# Nanobody variants against the transcriptional regulator CysB-like protein from Blautia

The target is the transcriptional regulator CysB-like protein from Blautia.

Target sequence: MISLKKDEYKAVLPVDHPLAEKKLLDYEDLNDQSFLLLEHGGKTEVSELLEKNHAHPNIRFTTWEDYAIMSMVERGLGVGVLPDMILRRIPYQIAIRSFRNPYFREIGLVMKDRTKLTPATRKFIEYLTINERLERL

Starting nanobody sequence: EVKLVESGGGLVQPGGSLRLSCAASGFFIEMFTMGWYRQTPGKQRDLVADITSKGKTNYGDSVKGRFTISRDNTKNTVYLQMNSLKPEDTAVYYCARILGSNTYKVSYWGQGTQVTVSS

Folding the sequences together gives this model.
Amino acid sequence: MISLKKDEYKAVLPVDHPLAEKKLLDYEDLNDQSFLLLEHGGKTEVSELLEKNHAHPNIRFTTWEDYAIMSMVERGLGVGVLPDMILRRIPYQIAIRSFRNPYFREIGLVMKDRTKLTPATRKFIEYLTINERLERL
Amino acid sequence: EVKLVESGGGLVQPGGSLRLSCAASGFFIEMFTMGWYRQTPGKQRDLVADITSKGKTNYGDSVKGRFTISRDNTKNTVYLQMNSLKPEDTAVYYCARILGSNTYKVSYWGQGTQVTVSS
């Protein structure tokens, strides 16, 4: 994988949640909390975050929709973990907190071997290269 | 929608007992400090009791030893057991979801239930 960017995962809480009084959270703070799990097509970077950091929340709901989690957190249906990029300029009144030991997702391209490309794969890379150049200009 | 519905109020004689219930919907009480406030006409709402998510309780001085706040997270319900009732306890009682920091701001109120203590 060629990394293009890192994006920090942050906790999202109801504004009146006791944990919102802390400036930084530890992953143990998630233990036994009602948790709203973000899940994308069977792969969950948030599930890996929980496993690697030994957090054991009470998973109440799983969804693939980021804004659904934010709406439910605002109401008090649980806490969650979301990438910082989607938390900018949101219309929801929620508390956003960093973890003391940050966890990141990497945004990048995954390629096997550029020298042994099929014709179809080569056209796909050419398409991405044109779009990448346009966005960099 | 966040909703708090009180029940169990009524008329009782001095020295009697009542149990108030607060059924919560639209959120899970287990994450929050919940409380009971009361109001007599023309006065501000006064804290009667609160209970944190961890079960720690706090009481107003005038009710300490007579009232007991409790929570049942599985029923999403908060209770106020009121014993040894006095005429001074006559008020509308409100359930509340409380911001548990040093300000004691109330995030959501119930509609209230009347408690009347008279002979």
């Amino acid at each position: 994988m060629i990394s293009l960017k890192k994006d920090e995962y942050k906790a999202v809480l109801p504004v009146d949640h006791p944990l919102a009084e802390k400036k930084l959270l530890d992953y143990e703070d998630l233990n036994d909390q009602s948790f709203l799990l973000l899940e994308h097509g069977g792969k969950t970077e948030v599930s890996e975050l929980l496993e690697k950091n030994h957090a054991h929340p009470n998973i109440r709901f799983t969804t693939w929709e980021d804004y659904a989690i934010m709406s439910m957190v605002e109401r008090g249906l649980g806490v969650g973990v979301l990438p910082d990029m989607i938390l900018r300029r949101i219309p929801y009144q929620i508390a956003i907190r960093s973890f003391r030991n940050p966890y990141f997702r990497e945004i990048g391209l995954v390629m096997k071997d550029r020298t042994k490309l099929t014709p179809a794969t080569r056209k796909f890379i050419e398409y991405l290269t044109i779009n990448e150049r346009l966005e960099r200009l | 929608e966040v909703k708090l519905v009180e029940s169990g109020g009524g008329l009782v004689q001095p020295g009697g007992s009542l149990r108030l219930s607060c059924a919560a919907s639209g959120f899970f009480i287990e994450m929050f400090t919940m409380g009971w406030y009361r109001q007599t006409p023309g006065k501000q709402r006064d804290l009667v009791a609160d209970i944190t998510s961890k079960g720690k309780t706090n009481y107003g001085d005038s009710v300490k030893g007579r009232f007991t706040i409790s929570r049942d997270n599985t029923k999403n319900t908060v209770y106020l057991q009121m014993n040894s009732l006095k005429p001074e306890d006559t008020a509308v009682y409100y359930c509340a979801r409380i911001l548990g920091s040093n300000t004691y701001k109330v995030s959501y109120w119930g509609q209230g239930t009347q408690v009347t203590v008279s002979s």

All structures and binding effects described here are computed estimates that still await experimental testing.

## CDR3 and CDR1 at target Asp16 and Arg60

L99R, in CDR3 (numbered sequentially along the chain), is predicted to stabilize the complex greatly. The starting nanobody, with Leu99, cannot be placed reliably on the target, whereas Arg99 rests against target Asp16. A positive side chain probably suits this acidic loop residue better than leucine does, although no salt bridge is modelled. This variant becomes the parent sequence.

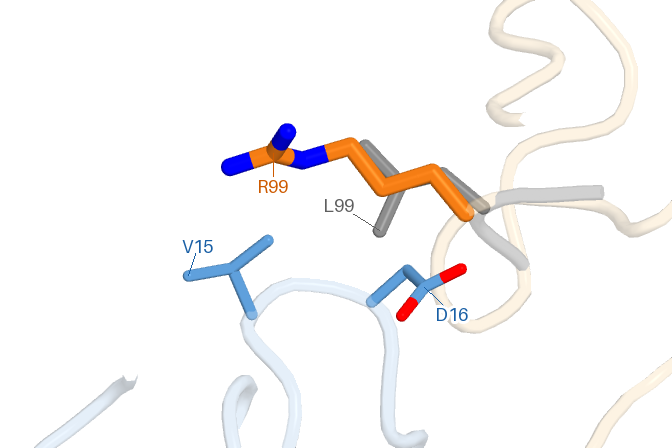
L99R beside target Val15 and Asp16, with the old side chain in gray, the new one in orange and target residues in blue. Only one of the repeated predictions is pictured each time, with dashes for its possible hydrogen bonds; the text counts only contacts that most of the models share.

Combining F28L in CDR1 with R97A in CDR3 is predicted to destabilize the complex severely. In the parent sequence, Phe28 lies against target Arg60 and Leu77 and shares a backbone hydrogen bond with Gly76. Binder Arg97 forms a salt bridge with target Asp16 and a hydrogen bond to the Arg75 backbone. The variant has no dependable binding mode, and either mutation could be responsible.

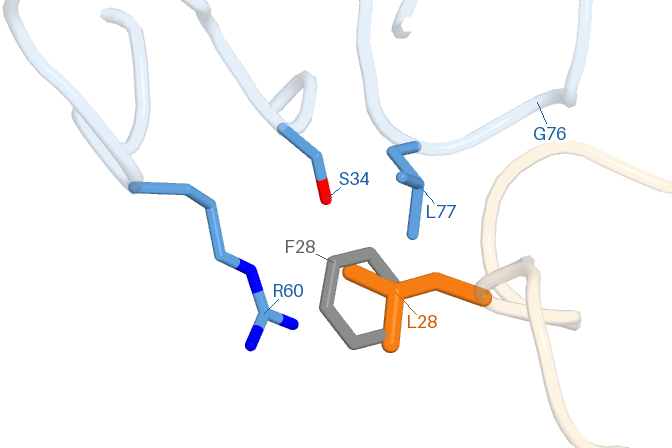
F28L, overlaid on the parent's pose, near target Arg60, Gly76 and Leu77.

The CDR1 mutation E30G leaves predicted stability essentially unchanged. Glu30 makes a hydrogen bond to target Ser34 and a salt bridge with Arg60, while glycine has no lasting contact. These polar interactions may only just repay the cost of shedding water. The parent sequence keeps Glu30.

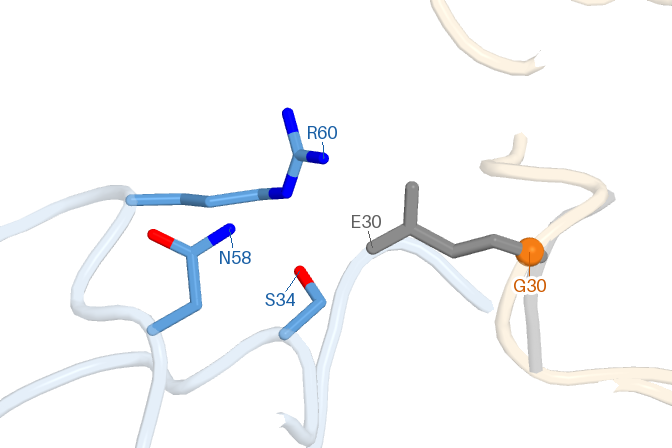
E30G with target Ser34, Asn58 and Arg60.

## CDR1 against the target's His17 and Gly76 loops

G26L with F32Y, both in CDR1, is predicted to destabilize the complex strongly. Gly26 only grazes target Arg75 and Leu77, but Phe32 nestles against target Pro14, Asp16, His17 and Gly76. With both changed, the nanobody's position becomes uncertain. The tyrosine hydroxyl may fit poorly, or leucine may restrict a flexible stretch of backbone.

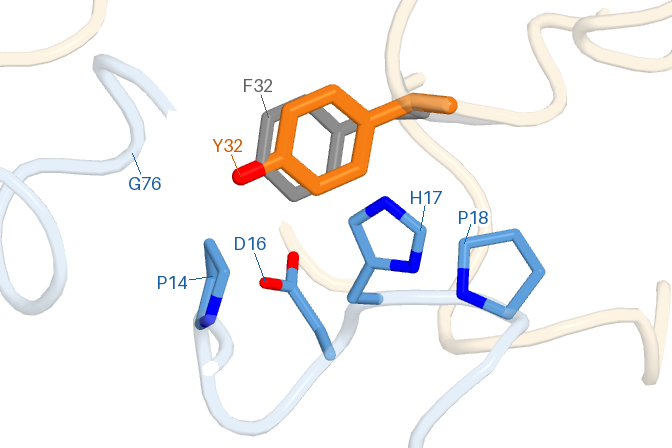
F32Y among target Pro14, Asp16, His17 and Gly76.

M31L in CDR1 together with I98Q in CDR3 is predicted to destabilize the complex. Leu31 meets the same target residues as methionine (His17, Ser34, Gly76, Leu77 and Gly78), and Gln98, like isoleucine, only brushes target Asp16. The contacts do not explain the loss.

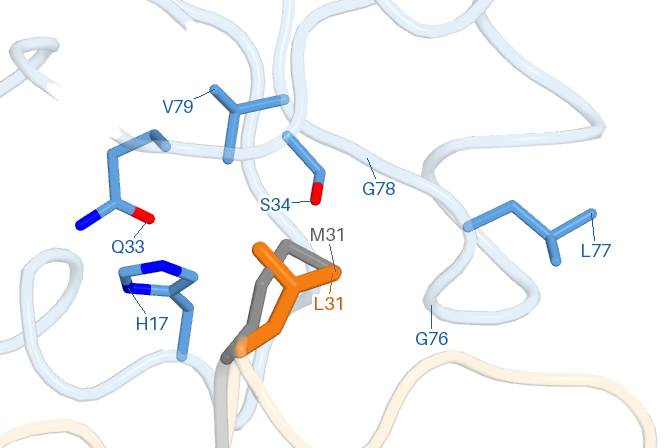
M31L with target His17, Ser34 and the loop from Gly76 to Val79.

On its own, F32T produces a large predicted destabilization. Threonine replaces the ring that spans target Pro14, Asp16, His17 and Gly76, and no well-defined complex remains. A small polar side chain presumably cannot fill the space between these target loops, so Phe32 stays.

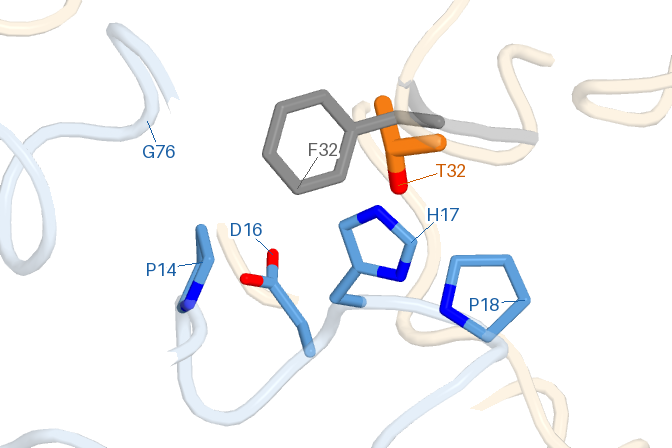
F32T, superimposed on the parent's pose, near target Pro14, Asp16, His17 and Gly76.

## Around target Arg75 and Asp16

The variant carrying G26E in CDR1 and R97K in CDR3 is predicted to destabilize the complex markedly. Glu26 gains a salt bridge with target Arg75, and Lys97 preserves the one with target Asp16. However, lysine lacks arginine's hydrogen bond to the Arg75 backbone, and binder Ser107 no longer leans on Asp16. Charge alone may be insufficient at position 97, though replacing Gly26 could also be costly.

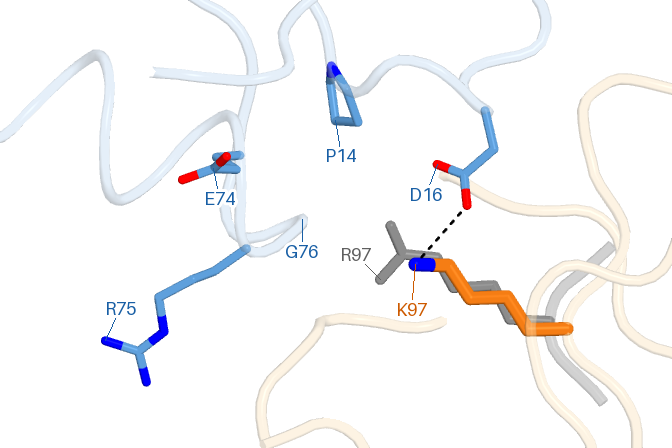
R97K with target Asp16, Glu74, Arg75 and Gly76.

For R97N with S101E, both in CDR3, the prediction is a strongly destabilized complex. Asparagine has neither the charge nor the reach with which Arg97 links target Asp16 and Arg75. Ser101 hydrogen-bonds to target Glu21 through its backbone and side chain, and a glutamate there might be repelled. The variant cannot be positioned with confidence, and the two effects cannot be separated.

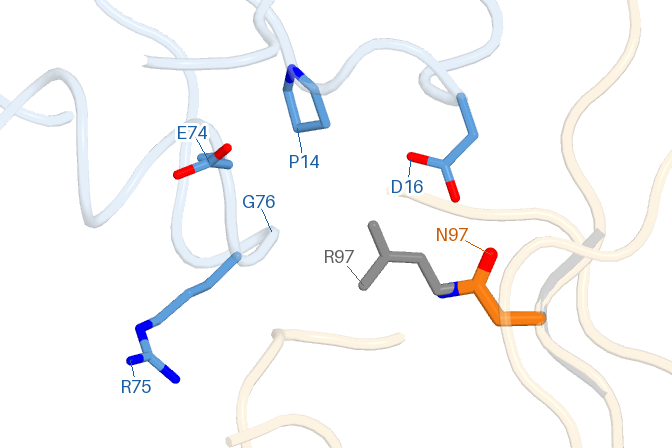
R97N, placed on the parent's pose, near target Asp16, Arg75 and Gly76.

Pairing G26D with F32T in CDR1 is predicted to destabilize the complex greatly. Aspartate replaces a glycine lying close to target Arg75, but no reliable arrangement emerges in which the charges could pair. F32T alone already causes a large loss, so the result says little about Asp26 except that it offers no rescue.

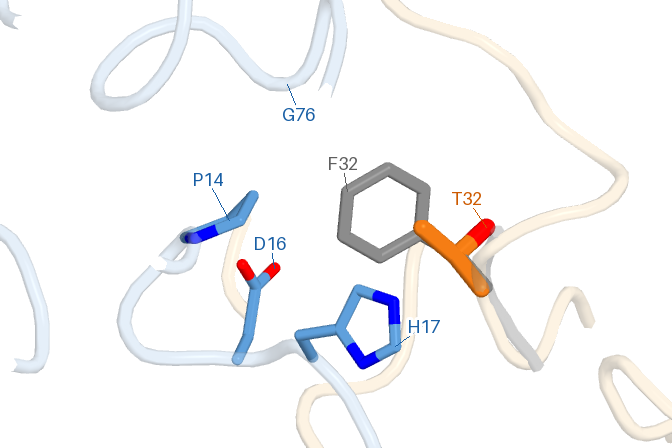
F32T in the double variant, overlaid on the parent's pose, with target Pro14, Asp16, His17 and Gly76.

## The interface rim and target Pro18

T33N, in CDR1, is predicted to stabilize the complex. Thr33 has no persistent contact with the target, while Asn33 just reaches target Pro18. So light a contact hardly accounts for the gain, and an effect on loop shape is possible. T33N joins L99R in the parent sequence.

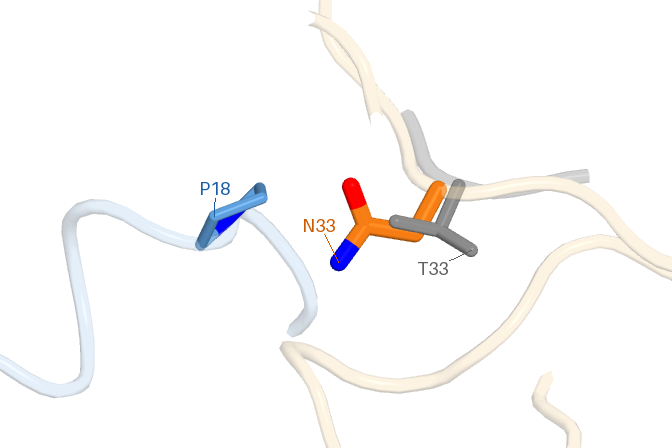
T33N beside target Pro18.

Adding I29V in CDR1 and T103P in CDR3 is predicted to stabilize the complex further. Neither position engages the target steadily before or after, but binder Met31 now also lies against target Pro14. The benefit seems indirect, perhaps because valine lets CDR1 settle differently or proline stiffens CDR3. Both mutations are carried forward, with their individual shares unknown.

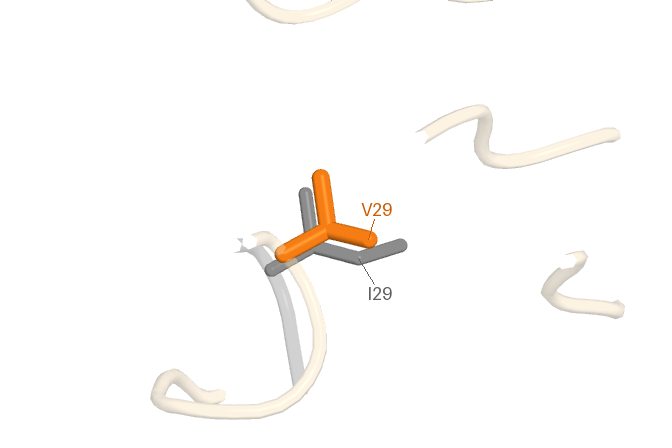
I29V, with no target residue near enough to be shown.

M31L in CDR1 with S53Y in CDR2 has little net effect on predicted stability. Ser53 merely skims target Pro18, whereas Tyr53 covers His17, Pro18, Leu19 and Gln33 of the target. Leu31 retains methionine's contacts except that with target Pro14. Elsewhere, binder Glu30 recovers a hydrogen bond to target Ser34 that the current parent lacks, and binder Arg97 loses its bond to the target Arg75 backbone. Gains and losses may cancel, and neither mutation is kept.

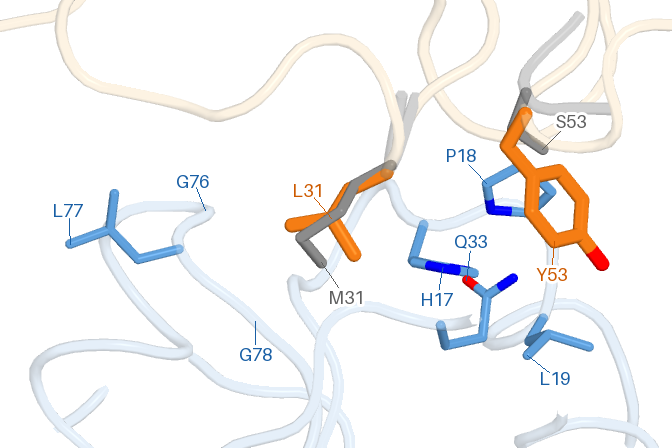
M31L and S53Y with target His17, Pro18, Leu19, Gln33 and Gly76 to Gly78.

## The CDR1 aromatic sites and the CDR3 face

Together, F28E and F32Q are predicted to destabilize the complex severely. Polar side chains replace the CDR1 rings that sit on target Arg60 and Leu77 and between the target's His17 and Gly76 loops, and the nanobody loses its defined placement. Loss of aromatic packing is the likely cause, despite any attraction between Glu28 and target Arg60.

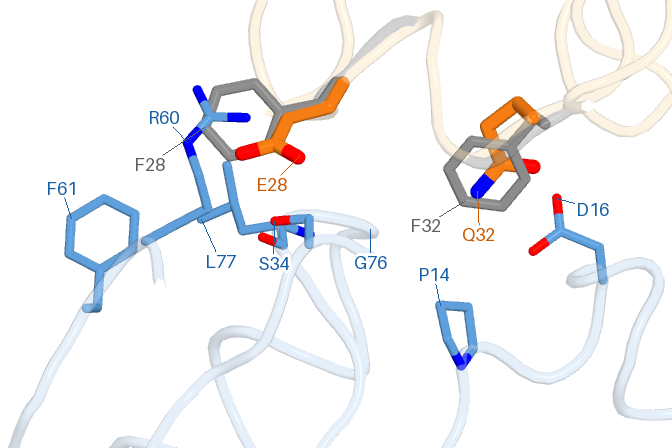
F28E and F32Q, superimposed on the parent's pose, near target Pro14, Asp16, Arg60, Gly76 and Leu77.

S53R in CDR2 plus G100Y in CDR3 is predicted to destabilize the complex strongly. Arg53 makes only glancing contact with target His17, Pro18 and Gln33. Tyr100 keeps glycine's backbone hydrogen bond with target Asp16, adds one to the Val15 backbone, and lies against Val15, Ala20 and Glu21. These added contacts do not explain the outcome. Backbone strain at position 100 or a poorly accommodated charge at position 53 might.

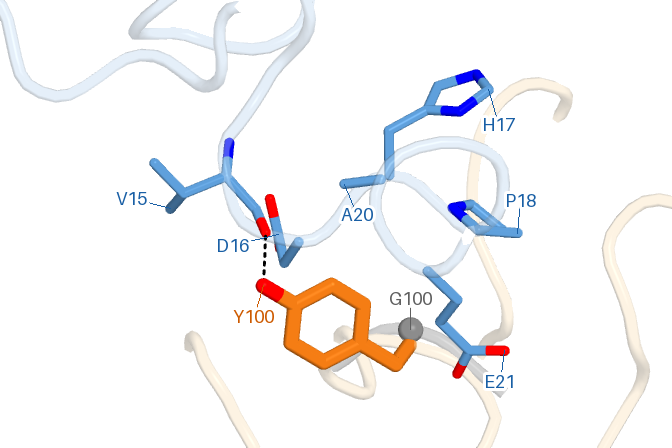
G100Y with target Val15, Asp16, Ala20 and Glu21.

The CDR3 pair R99K and S107K is predicted to destabilize the complex. Lys99 still rests on target Asp16, but Lys107 scarcely reaches that residue, giving up the hydrogen bond and close fit of Ser107. Binder Met31 also loses packing against target His17 and Gly76, and binder Arg97 its bond to the target Arg75 backbone. Extra positive charge apparently cannot replace a precise fit around Asp16, and the parent sequence is retained.

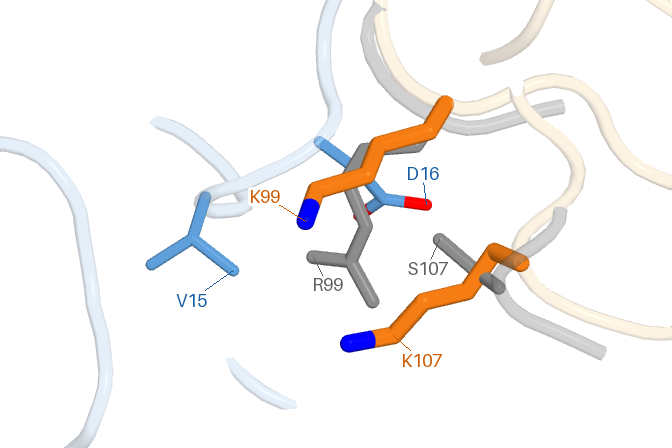
R99K and S107K beside target Val15 and Asp16.

## The interface as a whole

The best variant carries I29V, T33N, L99R and T103P, and is predicted to form a far more stable complex than the starting nanobody, with a confidently modelled interface.

Its sequence is: EVKLVESGGGLVQPGGSLRLSCAASGFFVEMFNMGWYRQTPGKQRDLVADITSKGKTNYGDSVKGRFTISRDNTKNTVYLQMNSLKPEDTAVYYCARIRGSNPYKVSYWGQGTQVTVSS

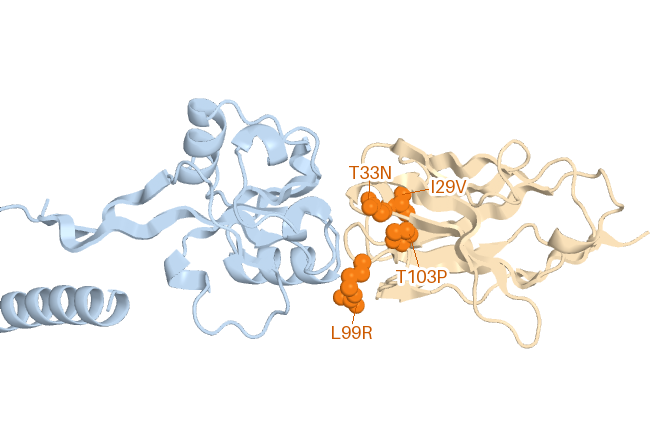
The whole final complex, with the target in pale blue, the nanobody in pale orange and side chains that differ from the start as orange spheres.

The predictions favor a binder that presents a hydrophobic CDR1 to the target's loops and surrounds target Asp16 with CDR3. In CDR1, Phe27 meets target Gly76, Phe28 covers target Arg60 and Leu77, and Met31 and Phe32 bridge the His17 and Gly76 loops. The case for a large nonpolar ring is clearest at position 32. Glu30 appears dispensable despite its salt bridge, while Asn33 and the combination of Val29 and Pro103 are favored with little or no direct contact.

In CDR3, the predictions strongly prefer arginine to leucine at position 99. Paired mutations suggest, less directly, keeping Arg97 for target Asp16 and the Arg75 backbone, glycine at position 100, and small hydrogen-bonding serines at 101 and 107 for target Glu21 and Asp16, respectively. They argue against small or polar replacements for the CDR1 rings, and against bulky or charged replacements for these small CDR3 residues, even where new contacts form.